Client: What is the target, and where does the binder sit?

Consultant: It is a lactococcin 972 family bacteriocin from Actinomycetaceae. The site consists of strands and nearby loops, met by the first and third helices of a 67-residue minibinder.

Client: The target sequence is: MNNKRRTFLAAAVAATITLGGASMAFAEDILGGNWYYGTNYATGNASSSFYHSTSHHWTSIGTSSGKYARDEAGAGNTASTWLWRTPGSSVEFKAGANGYTKTR

The starting binder is: SEEEEQAIANLLIAALSQAVNAGDLKAVRVILSQMEEFAKTSSSRVADRLLRIIESGEEYLDFVDSQ

A model of the two together, with the target as the first chain:
Amino acid sequence: MNNKRRTFLAAAVAATITLGGASMAFAEDILGGNWYYGTNYATGNASSSFYHSTSHHWTSIGTSSGKYARDEAGAGNTASTWLWRTPGSSVEFKAGANGYTKTR
Amino acid sequence: SEEEEQAIANLLIAALSQAVNAGDLKAVRVILSQMEEFAKTSSSRVADRLLRIIESGEEYLDFVDSQ
Repeated sequence: MNNKRRTFLAAAVAATITLGGASMAFAEDILGGNWYYGTNYATGNASSSFYHSTSHHWTSIGTSSGKYARDEAGAGNTASTWLWRTPGSSVEFKAGANGYTKTR
Repeated sequence: SEEEEQAIANLLIAALSQAVNAGDLKAVRVILSQMEEFAKTSSSRVADRLLRIIESGEEYLDFVDSQ
């Protein structure tokens, strides 16, 4: 594996751990994959990462004001996304695979 | 490749999140600029993904400037 591919793997791992100390973050095993999502309640960051070893999959973050961020990934890769919104605003997290969706 | 582009996008998004968490406005502006430049040479799918993230980062900066 060349340096660019090692860098990609390190970046993918780093992307799943980005919320910081003032955060409420959750980890769930759902739909055959691993879902990590949450917010930094002081700064307004929201992050969602969904890994699935066998299927195409996706994750998203949305707000009632219509802000939306989504990522999709193939088997063996992590789908991850991020958005900022005013601290205290509600957010909705989704993850999906094989035609099924989980919402938090 | 688009796979490599998505991995680079993931790295930039993680860096942006970290800079916002730290309140490091100079880092946020640098990372947003890097995202804009990368989007210009990326596939349309990666570029569209980055543009939504960039919009959110700019909203953060606008919010901070309004405080």

Consultant: Each step is compared with the baseline, the best design so far. All structures and binding effects here are computed, and only experiments could confirm them.

Client: What does Ala14Asn do?

Consultant: It is predicted to improve binding. In the first helix, alanine only grazes target Ala15, whereas asparagine reaches target Ile17 and hydrogen-bonds to Thr18, including its backbone. The added polar reach probably helps, and binder Arg45 also gains a salt bridge to target Glu72. This becomes the baseline.

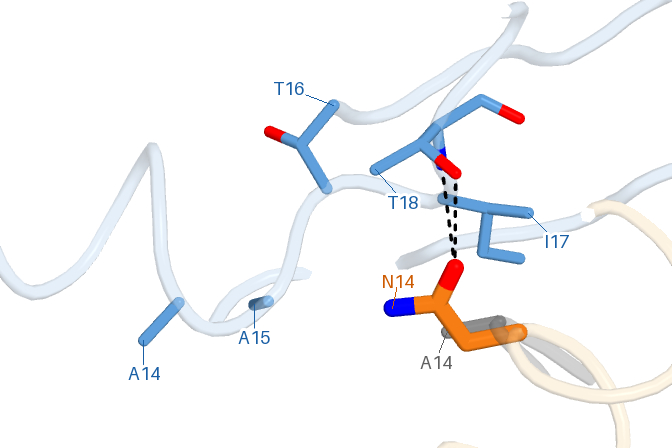
Ala14Asn near target Ala15, Ile17 and Thr18, with the old side chain gray, the new one orange and target residues blue. Throughout, dashed lines are the polar contacts of just the one model drawn; only those that persist from model to model count as bonds in the text.

Client: And Asn14Ile + Phe63Leu?

Consultant: Predicted affinity falls sharply, and the binder cannot be placed reliably. Isoleucine lacks asparagine's hydrogen-bonding amide, while leucine removes a third-helix ring that rests against target Trp84, Thr86 and Pro87. Either loss could matter, and neither edit is kept.

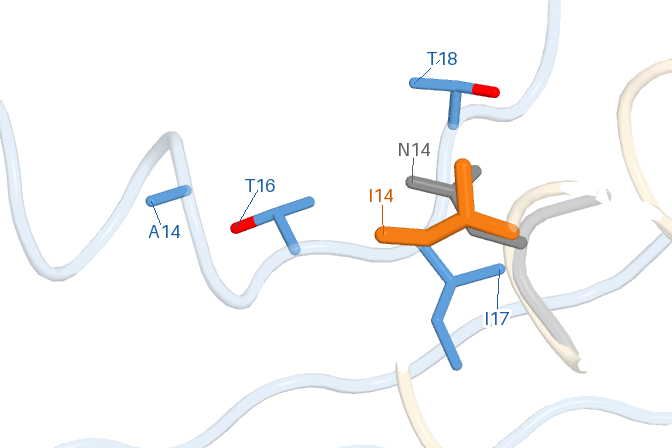
Asn14Ile laid onto the earlier pose, near target Ile17 and Thr18.

Client: How about Phe38Leu + Arg49Lys?

Consultant: The modelled interface improves greatly, and both edits carry forward. Position 38, in the second helix, has no lasting target contact either way. In the third helix, lysine keeps arginine's salt bridge to target Asp71 and hydrogen bond to the Ser80 backbone. The binder shifts: its Gln6 gains hydrogen bonds to target Asp71 and Glu72, and its Asn10 to target Thr78, while its Ser17 leaves target Trp82. That repositioning may explain the gain, but neither edit can be credited alone.

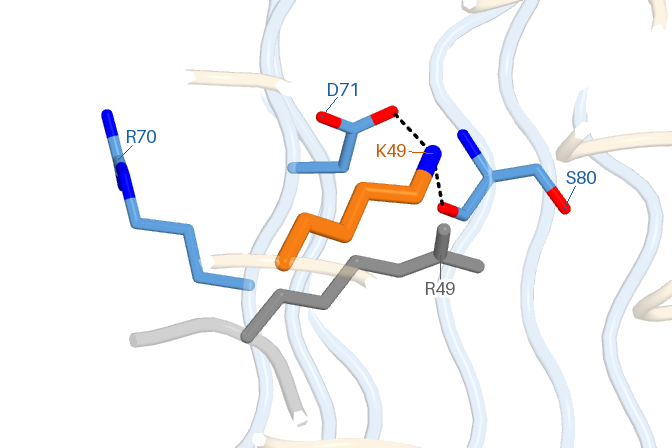
Arg49Lys beside target Asp71 and Ser80.

Client: What happens with Leu11Gly?

Consultant: Predicted binding is essentially unchanged, so the baseline stays. This first-helix leucine only brushes target Arg5, and glycine holds no contact. The pose shifts, but there is apparently little to lose.

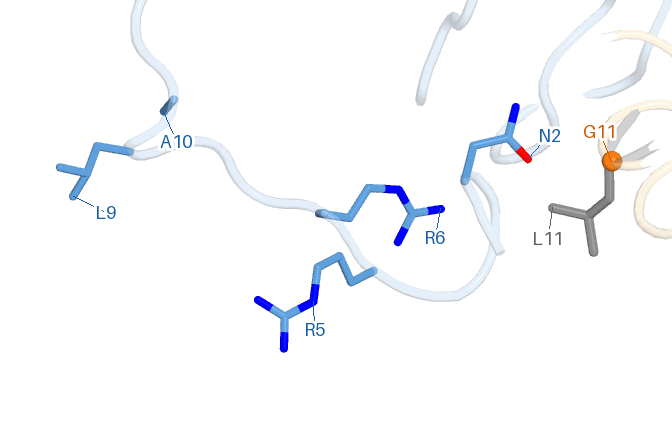
Leu11Gly near target Arg5 and Leu9.

Client: And Leu16Tyr + Gly57Ile?

Consultant: This is a far poorer predicted binder, with no dependable placement, and is dropped. Binder Leu16 lies against target Trp82, which Gly57 just reaches from the third helix. Enlarging both may crowd that ring.

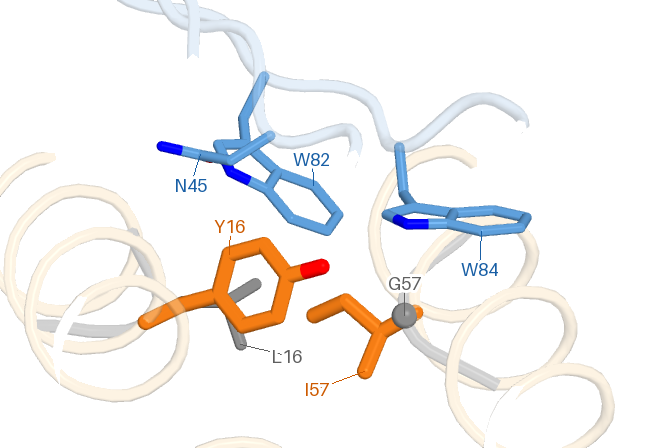
Leu16Tyr + Gly57Ile laid onto the earlier pose, near target Asn45, Trp82 and Trp84.

Client: What about Gln6Ile?

Consultant: The predicted effect is neutral, and glutamine stays. Hydrogen bonds to target Asp71 and Glu72 give way to packing against Asn77, and a shift brings binder Ser56 against target Leu83. The gains may offset the losses.

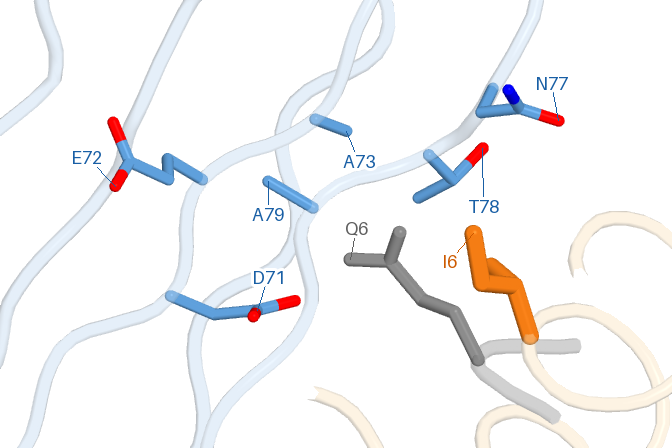
Gln6Ile near target Asp71, Glu72 and Asn77.

Client: How does Asn10Asp + Leu38Val fare?

Consultant: The modelled interface deteriorates badly, so both are discarded. Binder Asn10 hydrogen-bonds to the target's Thr78 backbone and touches Ser80. Aspartate instead puts a negative charge near target Asp71, and the pose shifts. Repulsion is plausible, although valine, still away from the target, could also unsettle the binder's second helix.

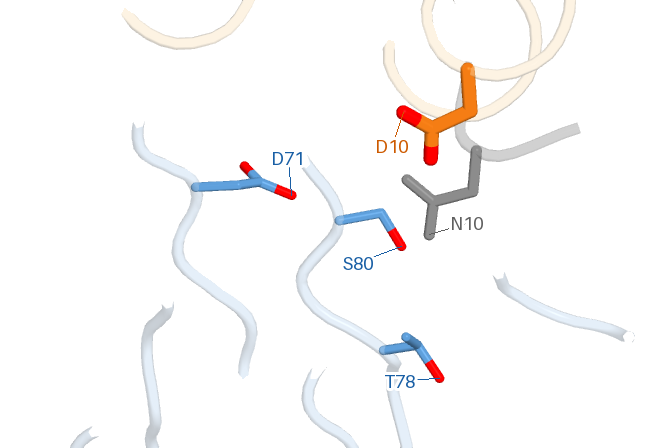
Asn10Asp near target Asp71, Thr78 and Ser80.

Client: And Ile8Tyr?

Consultant: Predicted affinity holds level, and the edit is not kept. This first-helix isoleucine has no persistent contact in the baseline. Tyrosine reaches target Met1 and Leu9, but that peripheral packing seems to add little.

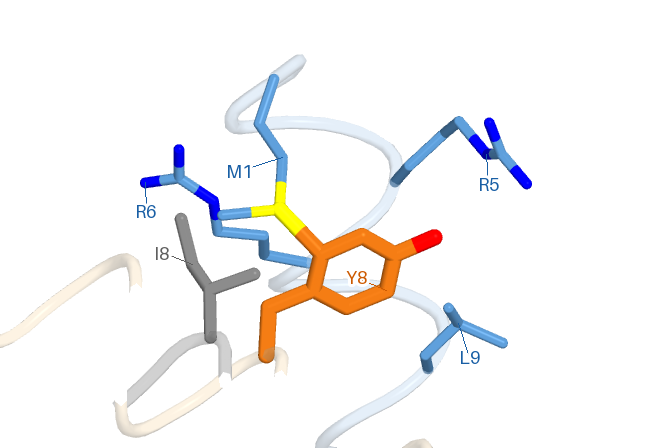
Ile8Tyr near target Met1 and Leu9.

Client: What does Glu59Phe do?

Consultant: It is predicted to impair binding severely. In the third helix, glutamate forms a salt bridge with target Lys67 and leans on Trp84. Phenylalanine touches both but cannot pair with the charge, which probably explains much of the loss. Binder Phe63 also loses target Pro87. Glutamate stays.

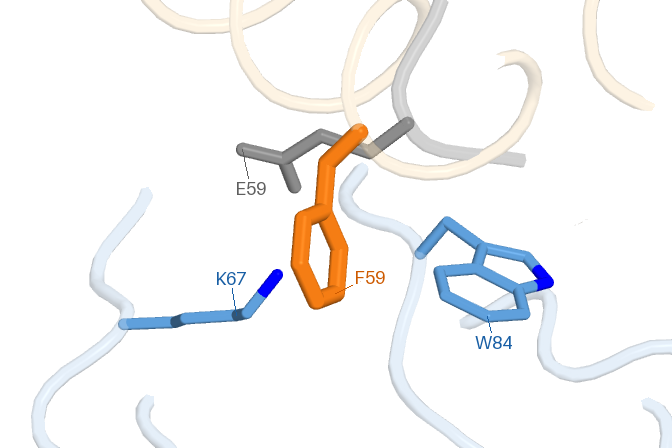
Glu59Phe beside target Lys67 and Trp84.

Client: And Leu11Gly + Phe63Tyr?

Consultant: The modelled interface is about as good as before, so the baseline stands. Glycine again gives up only a glancing contact. Tyrosine covers target Trp84 and Pro87 as phenylalanine does, with no evident benefit from its hydroxyl.

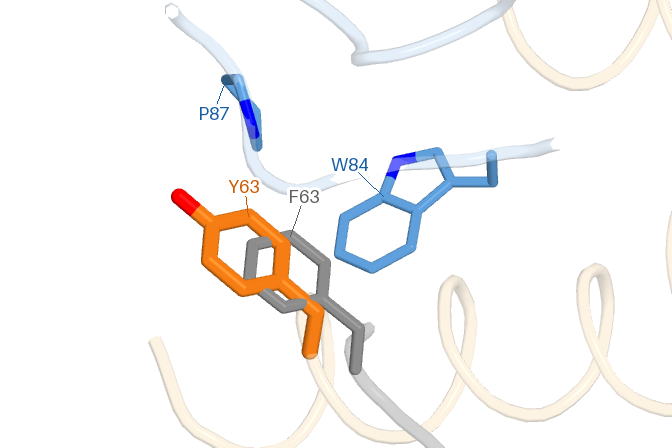
Phe63Tyr beside target Trp84 and Pro87.

Client: What about Ile8Glu?

Consultant: Predicted binding hardly moves, and isoleucine remains. Glutamate adds packing and a salt bridge with target Arg5, but exposed charge pairs often barely repay the cost of shedding water, which may apply here.

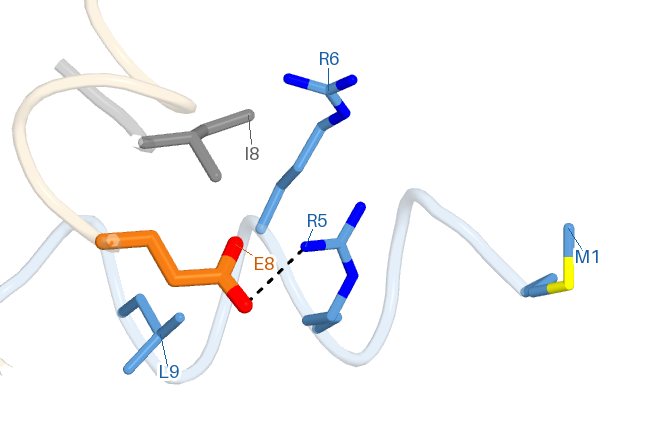
Ile8Glu near target Arg5.

Client: How does Val20Lys turn out?

Consultant: The predicted effect is strongly negative, leaving no trustworthy pose. In the first helix, valine sits against target Trp82, where a long, charged side chain is probably hard to accommodate. Valine is retained.

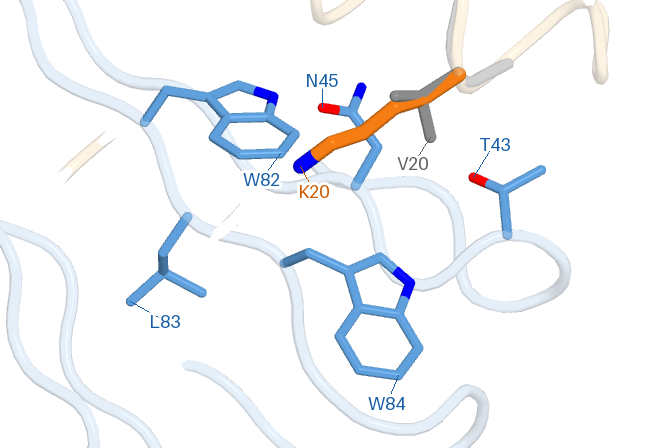
Val20Lys laid onto the earlier pose, near target Asn45 and Trp82.

Client: And Ser17Asp + Phe63Trp?

Consultant: Predicted affinity rises, making this the baseline. Binder Ser17 hydrogen-bonds only to target Asn45. Aspartate keeps that link, adds one through its backbone, and both touches and hydrogen-bonds to target Trp82, whose ring NH suits a carboxylate. Tryptophan offers a broader ring to target Trp84 and Pro87. As the pose shifts, binder Val20 moves from target Trp82 to Asn45, and binder Asn21 loses its bond to target Thr43. Either edit could supply the gain.

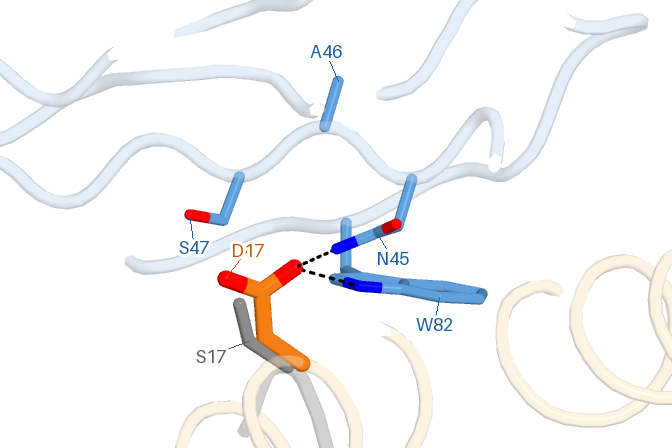
Ser17Asp beside target Asn45 and Trp82.

Client: What comes of Ala7Trp + Gly57Trp?

Consultant: It is a much poorer predicted binder and is set aside. Position 7, in the first helix, makes no stable contact either way. Binder Gly57 skims target Trp82, but tryptophan meets Leu19, Thr43 and Asn45 in a different pose. As with isoleucine there, bulk may disrupt the fit, though neither step isolates it.

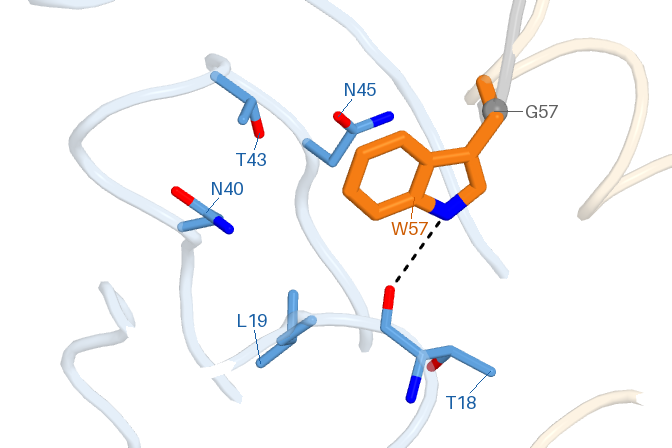
Gly57Trp near target Leu19, Thr43 and Asn45, with the old binder laid onto the new pose.

Client: And Asp17Pro + Glu59Ile?

Consultant: Predicted affinity falls steeply, so neither is adopted. Proline still touches target Trp82 but loses the hydrogen bonds to it and Asn45, and may distort the helix. Isoleucine stays against target Trp84 without the Lys67 salt bridge. Both edits remove polar links, and either could be responsible.

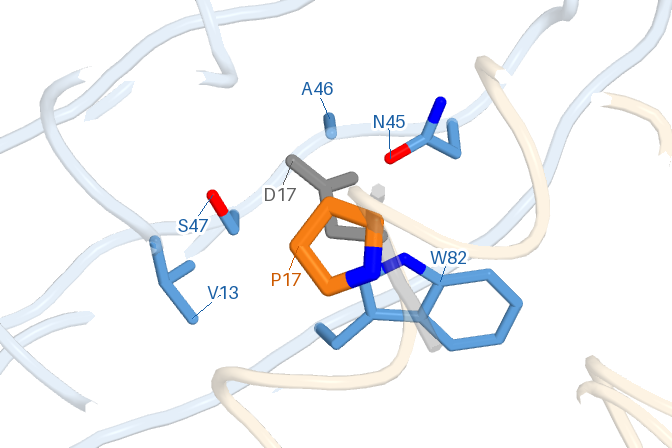
Asp17Pro beside target Asn45 and Trp82.

Client: What about Glu4Gln + Ile53Met?

Consultant: The predicted effect is negligible, and the baseline holds. Position 4, early in the first helix, has no regular target partner. In the third helix, methionine preserves isoleucine's packing against target Trp82 and adds Thr81, suggesting either hydrophobic side chain serves.

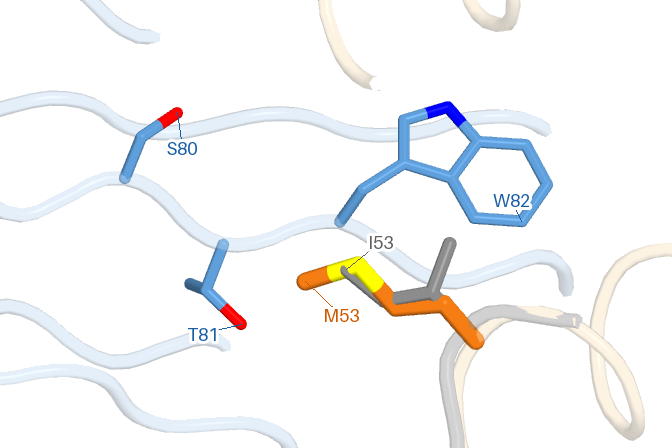
Ile53Met beside target Thr81 and Trp82.

Client: And Gln6Ser + Tyr60Phe?

Consultant: This is a comparable predicted binder and is not carried forward. Serine loses the bonds to target Asp71 and Glu72, again suggesting they are dispensable, and binder Arg45 loses its Glu72 bond. Phenylalanine keeps tyrosine's third-helix contact with target Trp84, so the ring seems sufficient.

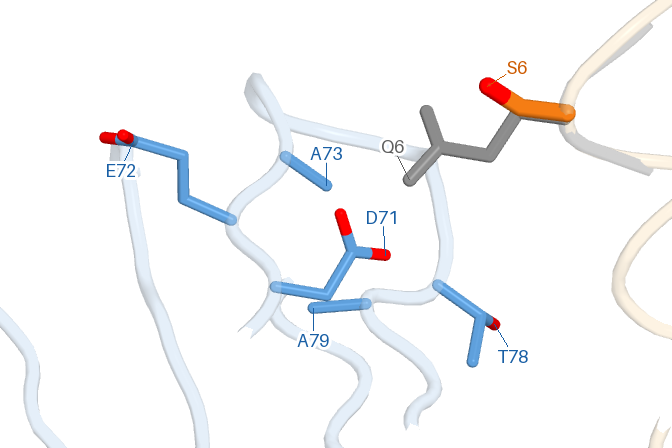
Gln6Ser near target Asp71 and Glu72.

Client: How about Glu4Asp + Arg45Lys?

Consultant: Predicted affinity stays about the same, and the baseline is unchanged. Position 4 still lacks a partner. In the third helix, lysine keeps arginine's hydrogen bond to the target's Glu72 backbone but loses the Asp71 salt bridge, perhaps cheaply because binder Lys49 also pairs with that charge.

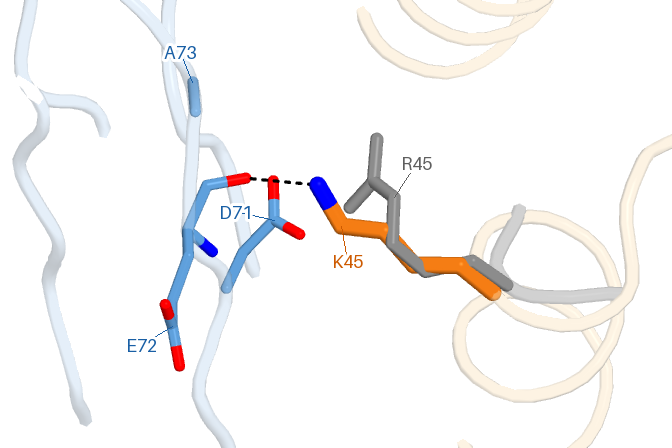
Arg45Lys near target Asp71 and Glu72.

Client: Which design is best overall?

Consultant: The one carrying Ala14Asn + Ser17Asp + Phe38Leu + Arg49Lys + Phe63Trp, a far better predicted binder than the start, with a confidently modelled interface. Its sequence is: SEEEEQAIANLLINALDQAVNAGDLKAVRVILSQMEELAKTSSSRVADKLLRIIESGEEYLDWVDSQ

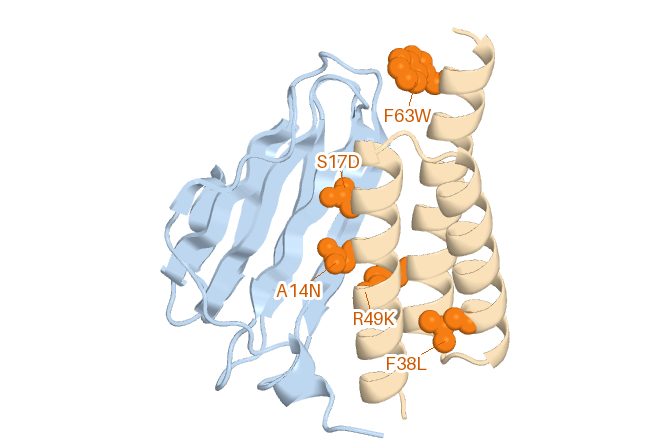
The final complex, with the target pale blue, the binder pale orange and side chains that differ from the start as orange spheres.

Client: What does this target want from a binder?

Consultant: The predictions favor hydrophobic cover for the target's tryptophans. Binder Ile13, Leu16 and Ile53 surround target Trp82, with methionine tolerated at 53. Aromatic rings at binder positions 60 and 63 meet target Trp84, the latter also reaching Pro87.

Around that patch, they favor matched polar partners: binder Glu59 for target Lys67, Lys49 for target Asp71, Asp17 for target Asn45 and Trp82, and a neutral Asn10 for the target's Thr78 backbone. Binder Asn21 hydrogen-bonds to target Ser23, Asn40 and Asn45. Binder Asn14 helps when introduced, though it holds no steady contact in the final pose.

They disfavor lysine at binder position 20 and a hydrophobic replacement for Glu59. Paired edits also caution, less directly, against negative charge at 10, proline at 17 and bulk at 16 or 57. Extra contacts from position 8 to the target's N-terminal segment bring no predicted gain.